The target is a hotdog fold thioesterase from Natronoglycomyces albus: MSAGALGKWMGIDAIRADSTGSEARMPVEGNTQPYGLLHGGATAALCETVGSVSAMLHAGPGKIAVGVDLNITHHRPVMDGYIVAKATAAHLGRTSAVYEIVVTTEEEGKRVATARLSCTIMPDPTA

The starting binder is a nanobody: QVQLVESGGGLVRPGGSLRLSCAASGSTITAYSTGWYRQAPGKQRELVARISFVGDTDYADSVKGRFTISRDNAKNAVYLQMNSLKPEDTAVYYCNAESVFNTDLEYWGQGTQVTVSS

Predicted complex (target, then binder):
Amino acid sequence: MSAGALGKWMGIDAIRADSTGSEARMPVEGNTQPYGLLHGGATAALCETVGSVSAMLHAGPGKIAVGVDLNITHHRPVMDGYIVAKATAAHLGRTSAVYEIVVTTEEEGKRVATARLSCTIMPDPTA
Amino acid sequence: QVQLVESGGGLVRPGGSLRLSCAASGSTITAYSTGWYRQAPGKQRELVARISFVGDTDYADSVKGRFTISRDNAKNAVYLQMNSLKPEDTAVYYCNAESVFNTDLEYWGQGTQVTVSS
């Protein structure tokens, strides 16, 4: 599944992106588990997305970044509105990049989840 | 969420040069794949040049070697340097941005007129 197709289905919207970090928002609506709470897997996908965009920007032309590990801890349920994921670089190397991600509610800034994404950087196989 | 404003169009003689600018606001340009399209009267809008969010470029065959797309992340802007202009380049030029996060999020500027004539 491409980042574009999944991001479309989940309603992910960019706030900013650069190699040192990215931010994006995502609605709870359309991303809920059966009782109407934000699905933890949707939060994880948002975290992967913001980390991977920054990792790709770090890798630059002719290279790609591939996610290796995503660790996520869910702190709070969310029932409505938007969440915001903010990735910040923890390590920017030639062959690896690591991002720490904090997820908050948009309106009140309550912490929803904490994550870490590790990526490996490799030559673009299609280049 | 991103707003795009083009500038730099005008009237120029064949063989001349122009530099188009596309200023972005509301979001960082690096969250988007960006480019230039053009539309002449009675024709379909066509791709001129694109620059991916990581900086890879692509050009229409008709402009290769004459036009150069570039991006200045600090100024949050995309540029099209147009050299060796021909009457066939006459068109309204549009800046486009497509979100790397969500491909349904596509944005267009208002356009800037380029006229190449004697």

The site takes in the target's N-terminal residues, a strand around Ala14, a helix bearing Thr49, Val53, Met56 and Leu57, and the loop from Gly60 to Gly62. Numbering is sequential along each chain, with no antibody scheme applied. Every structure and binding verdict here is computed rather than measured.

Each mutant is compared with the parent sequence, meaning the best binder so far. At the outset, the modelling cannot place that binder reliably on the target.

## Positions 28 and 105

Do T28F and L105D together help or harm predicted binding? They harm it. The binder gains an aromatic ring in CDR1 and swaps a hydrophobic residue for an acid in CDR3. Neither version docks convincingly, so contacts cannot tell us why.

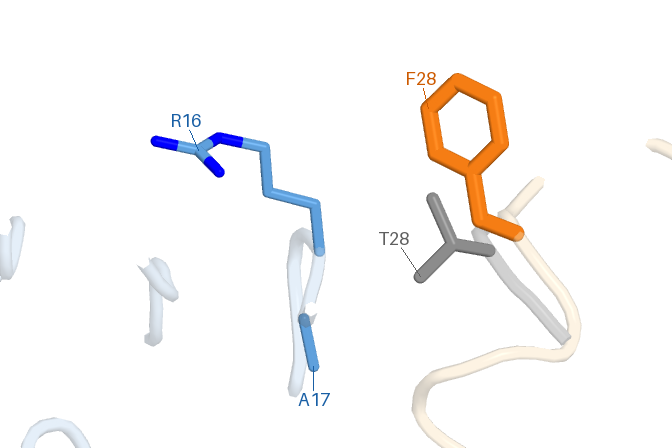
T28F near target Arg16 and Ala17, with the old side chain gray, the new one orange and target residues blue. Only one of the repeated predictions is pictured each time, with dashes for its possible hydrogen bonds; the text goes by what most predictions agree on, which may be fewer bonds.

## Position 101

Does F101Y improve the fit to the target? No, predicted binding worsens. A hydroxyl makes this CDR3 ring longer and more polar, but without a dependable pose we cannot say what it meets.

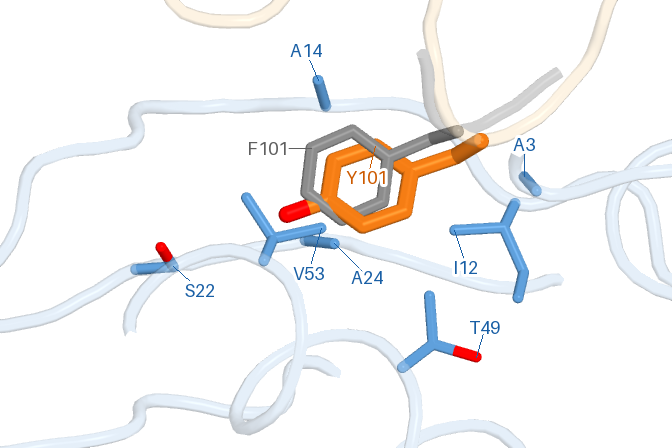
F101Y with target Ile12, Ala14, Thr49 and Val53.

## Position 100

What does V100Q do to modelled binding? It impairs it. A compact hydrophobic side chain in CDR3 becomes a flexible amide, and the binder's placement stays uncertain.

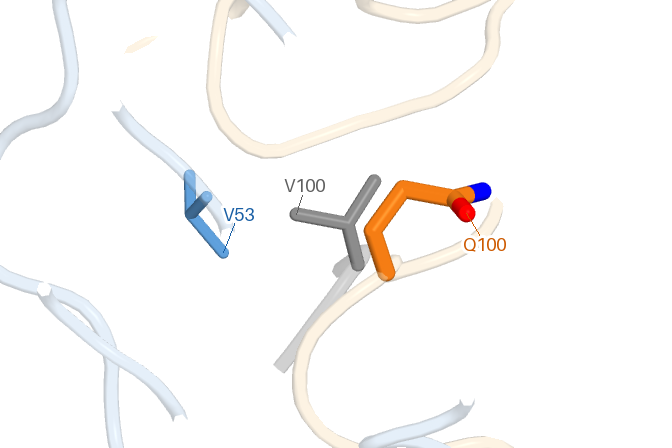
V100Q beside target Val53.

## Position 55

Is G55D expected to help or harm? Harm. Aspartate adds charge and restricts the CDR2 backbone more than glycine does. Either might matter, though there are no trustworthy contacts to check.

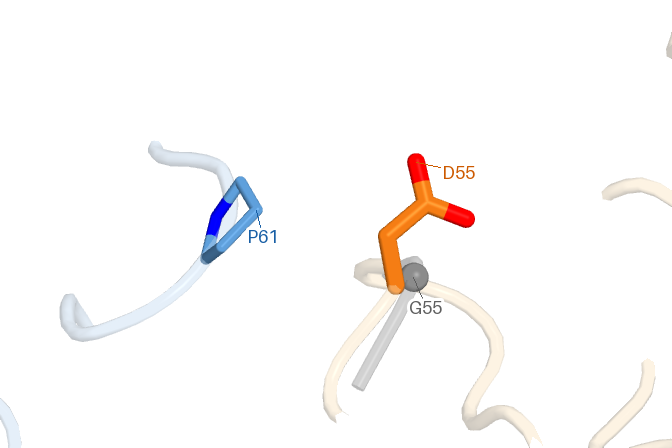
G55D near target Pro61.

## Positions 28, 55 and 56

Do T28Q, G55D and D56N make a better match? No, computed binding worsens. The binder's CDR1 gains an amide and an acid moves one place along CDR2. No clear pose emerges, and although G55D also loses alone, we cannot judge its companions separately.

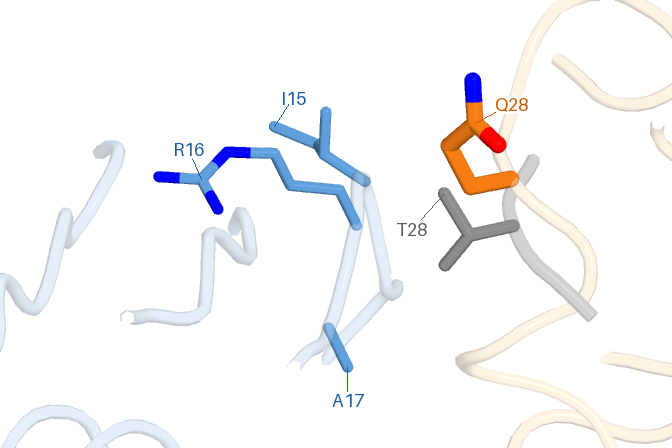
T28Q with target Ile15, Arg16 and Ala17.

## Positions 27 and 101

What about S27T with F101Q? Predicted binding is impaired. One adds a methyl group to CDR1, and the other replaces a CDR3 ring with a polar chain. The complex remains too uncertain to reveal a cause.

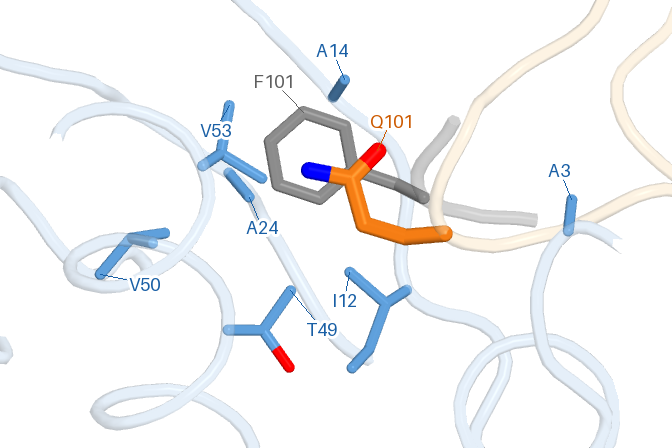
F101Q among target Ile12, Ala14, Thr49 and Val53.

## Positions 30 and 101

Do T30L and F101I help or harm? In the prediction, they harm. Both put branched hydrocarbon on the binder's loops, yet it still finds no settled position to explain the result.

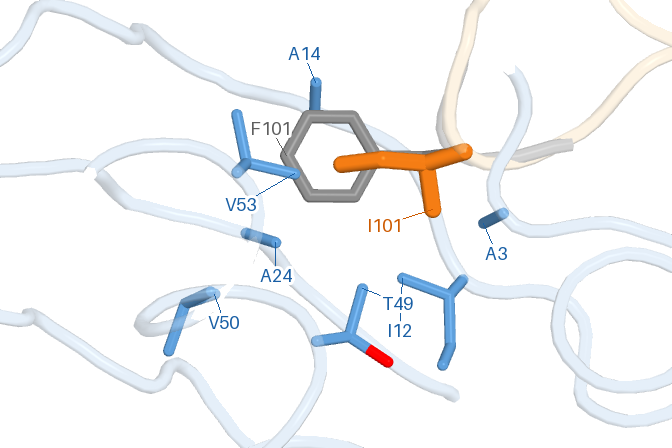
F101I near target Ile12, Ala24, Thr49 and Val50.

## Positions 31, 56 and 102

Do A31I, D56M and N102F improve complementarity? No, modelled binding worsens. Every CDR becomes more hydrophobic without producing a credible pose, so greasier loops are not enough here.

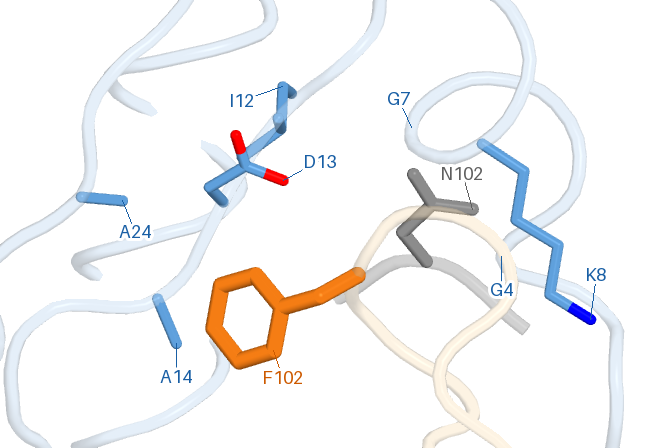
N102F with target Gly7, Lys8, Ile12 and Asp13.

## Position 28

And T28D, what is its predicted effect? It impairs binding, with the docking still unresolved. Phenylalanine, glutamine and aspartate at this CDR1 position have all appeared in losing mutants, though only aspartate is tested alone.

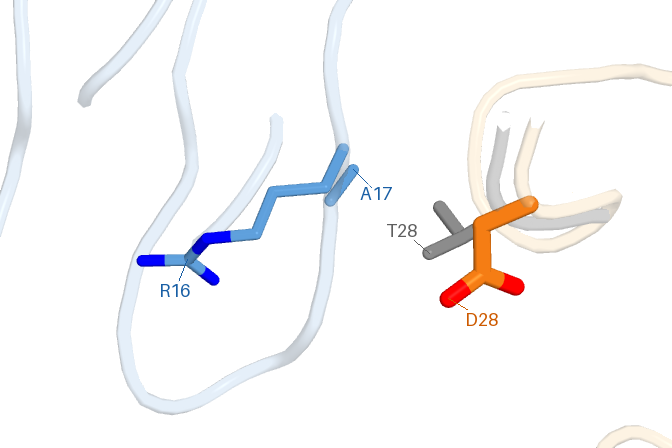
T28D beside target Arg16 and Ala17.

## Positions 31 and 56

Do A31S and D56N help or harm predicted binding? They help, and this mutant becomes the parent sequence. The binder now has a pose we can read. In CDR1, Ser31 just brushes target Ala14 and Ala17. In CDR2, Asn56 rests against target Pro61 and hydrogen-bonds to the backbone of Gly62.

An amide can donate a hydrogen bond where aspartate ordinarily cannot, which may suit this loop. Still, the changes come as a pair, and D56N has already appeared in a losing mutant, so neither earns sole credit.

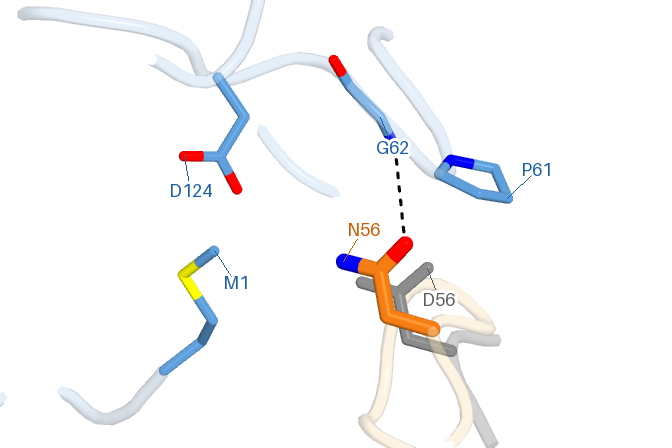
D56N with target Met1, Pro61, Gly62 and Asp124.

## Positions 102 and 104

Do N102M and D104Y improve the interface? No, predicted binding worsens sharply. In the parent's CDR3, Asn102 lies against target Gly7 and Lys8 and hydrogen-bonds to the backbone of Ile12, while Asp104 forms a salt bridge with Lys8. The mutant loses its reliable pose. Methionine lacks the amide and tyrosine needs more room, but we cannot tell which change matters more.

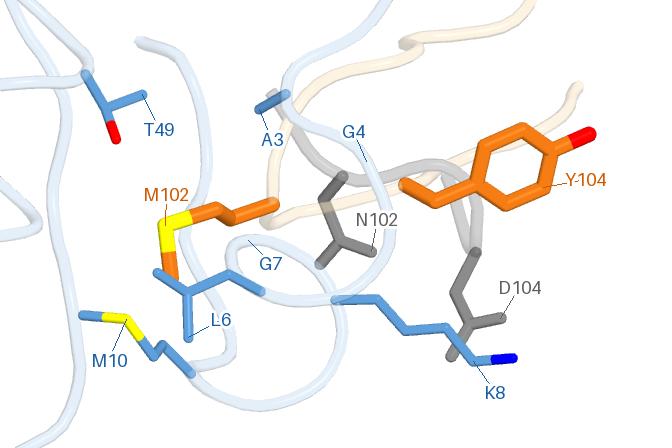
N102M and D104Y laid onto the parent's pose, near target Gly4, Gly7 and Lys8.

## Position 101 again

What does F101V do to computed binding? It improves it, and Val101 is carried forward. The binder's Phe101 reaches target Ile12, Ala14, Ala24, Thr49, Val50 and Val53, whereas valine keeps only Ile12 and Thr49.

The lost contacts do not explain a gain. Perhaps a small hydrophobic side chain lets CDR3 sit more comfortably against this largely nonpolar patch. That would fit the losses with the larger tyrosine, glutamine and isoleucine, although all had a different parent and the last two came with other changes.

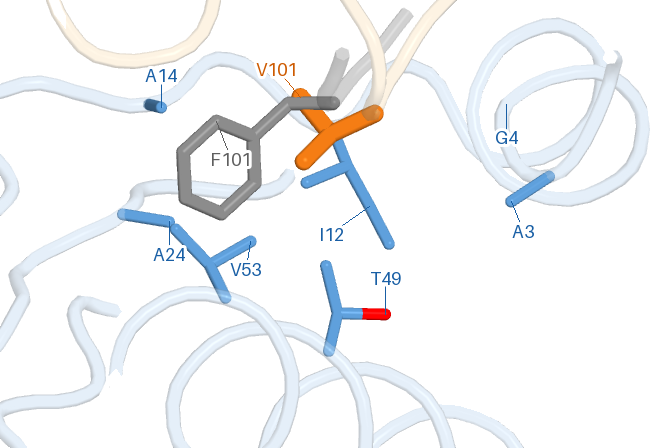
F101V among target Ile12, Ala14, Thr49 and Val53.

## Positions 54 and 100

Do V54Y and V100E help or harm? They do great harm to predicted binding. The parent's Val54, in CDR2, nestles against target Met56, Leu57 and Gly60. Its Val100 touches target Met1 and makes a backbone-to-backbone hydrogen bond with Gly4. The mutant no longer docks dependably, possibly because a large ring or a charge suits these nonpolar contacts poorly. Recall that polar glutamine also loses at position 100.

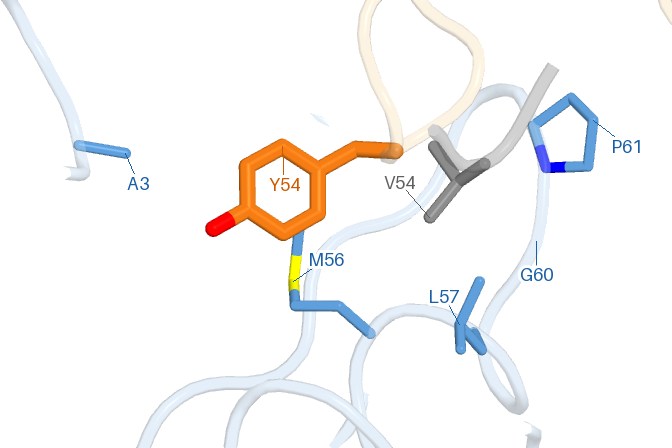
V54Y near target Met56, Leu57, Gly60 and Pro61.

## Position 58

Does D58N improve complementarity? No, modelled binding is essentially unchanged, and the parent sequence stays. Neither side chain at this CDR2 position touches the target consistently, which probably explains why removing the charge matters so little.

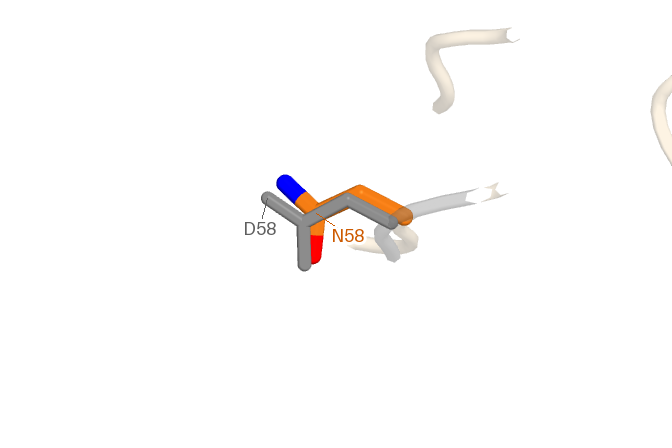
D58N, with no target residue close enough to draw.

## Positions 103 and 104

How do T103S and D104A affect predicted binding? They improve it, and both join the parent sequence. In CDR3, Ser103 keeps threonine's backbone hydrogen bond with target Gly4, though it no longer presses against that residue. Ala104 still touches target Lys8 but gives up the salt bridge.

So that bridge is dispensable here, perhaps because exposed charges are already well satisfied by water. Smaller side chains may let the loop settle more easily, but the contacts alone do not account for the gain or divide it between the changes.

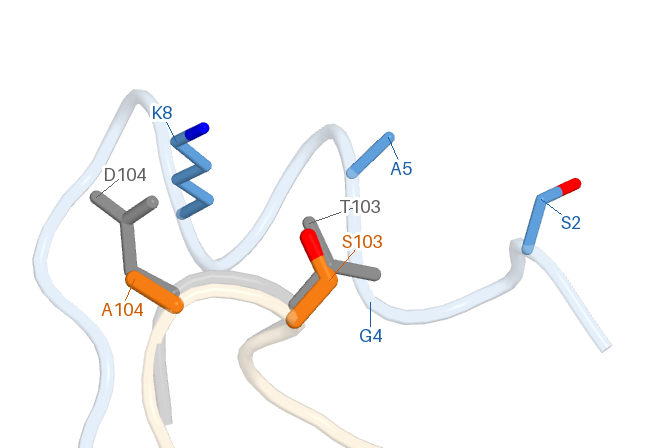
T103S and D104A with target Ser2, Gly4, Ala5 and Lys8.

## Positions 53, 54 and 101

Do F53W, V54M and V101N help or harm? The predicted harm is large. In the parent, CDR2's Phe53 lies across target Met1, Val53, Met56 and Leu57, with the binder's Val54 alongside. Val101 now contacts target Ile12, Ala14 and Thr49. The mutant enlarges both CDR2 side chains and makes position 101 polar, and its pose becomes unreliable. Crowding or lost hydrophobic contact could be responsible, but no change is isolated.

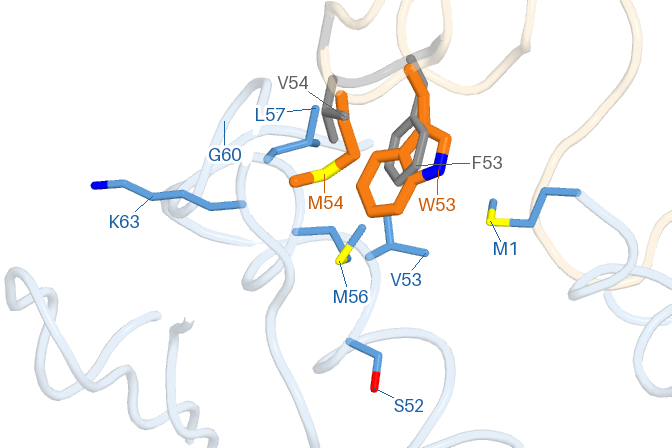
F53W and V54M laid onto the parent's pose, near target Val53, Met56 and Leu57.

## Positions 32 to 34

Do Y32F, S33N and T34M improve the fit? Yes, computed binding improves, and all are kept. None of the original CDR1 residues at these positions holds a lasting target contact, and among the new ones only Asn33 grazes target Met1. However, the binder's unchanged Thr30 leaves target Leu57 and gains a hydrogen bond to the backbone of Ala17. This suggests an indirect effect through the loop's shape, which we cannot assign to one change.

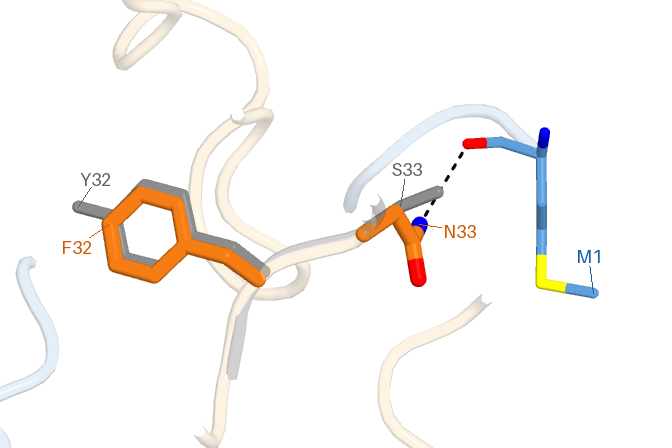
S33N and Y32F with target Met1.

## What this target asks of a binder

The best design carries A31S, Y32F, S33N, T34M, D56N, F101V, T103S and D104A. Its predicted binding is far better than the starting binder's, though the modelled interface is only moderately certain.

Its sequence is: QVQLVESGGGLVRPGGSLRLSCAASGSTITSFNMGWYRQAPGKQRELVARISFVGNTDYADSVKGRFTISRDNAKNAVYLQMNSLKPEDTAVYYCNAESVVNSALEYWGQGTQVTVSS

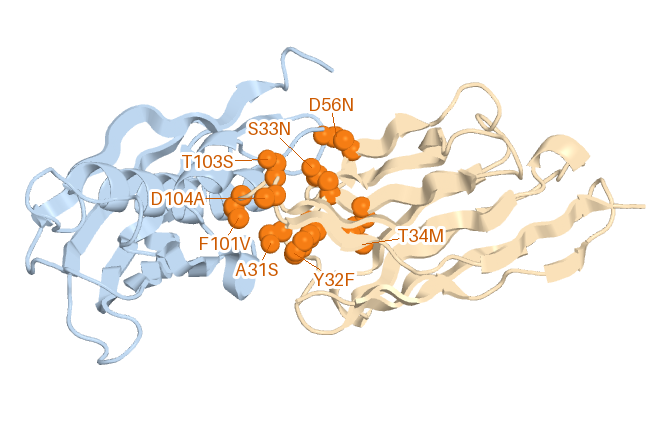
The whole final complex, with the target pale blue, the binder pale orange and side chains that differ from the start as orange spheres.

The predictions favor hydrophobic side chains of measured size. The binder's Phe53 and Val54 cover the target helix around Met56 and Leu57, and a small nonpolar residue at 101 suits target Ile12, Ala14 and Thr49.

They also favor hydrogen bonds to the target's backbone. Neutral polar residues supply these, with the binder's Thr30 reaching Ala17, Asn56 reaching Gly62 and Asn102 reaching Ile12. The main chain at binder positions 100 and 103 pairs with target Gly4. Nearby, small Ser103 and Ala104 fit against target Ala3 and Lys8 with no salt bridge needed, and the binder's Leu105 contacts target Asp13.

The predictions argue against extra bulk at binder positions 53, 54 and 104, polar side chains at 100 and 101, aspartate at 28 or 55, and replacing Asn102 with a hydrophobic residue. Many of these warnings rest on combined changes or uncertain poses, so they remain provisional.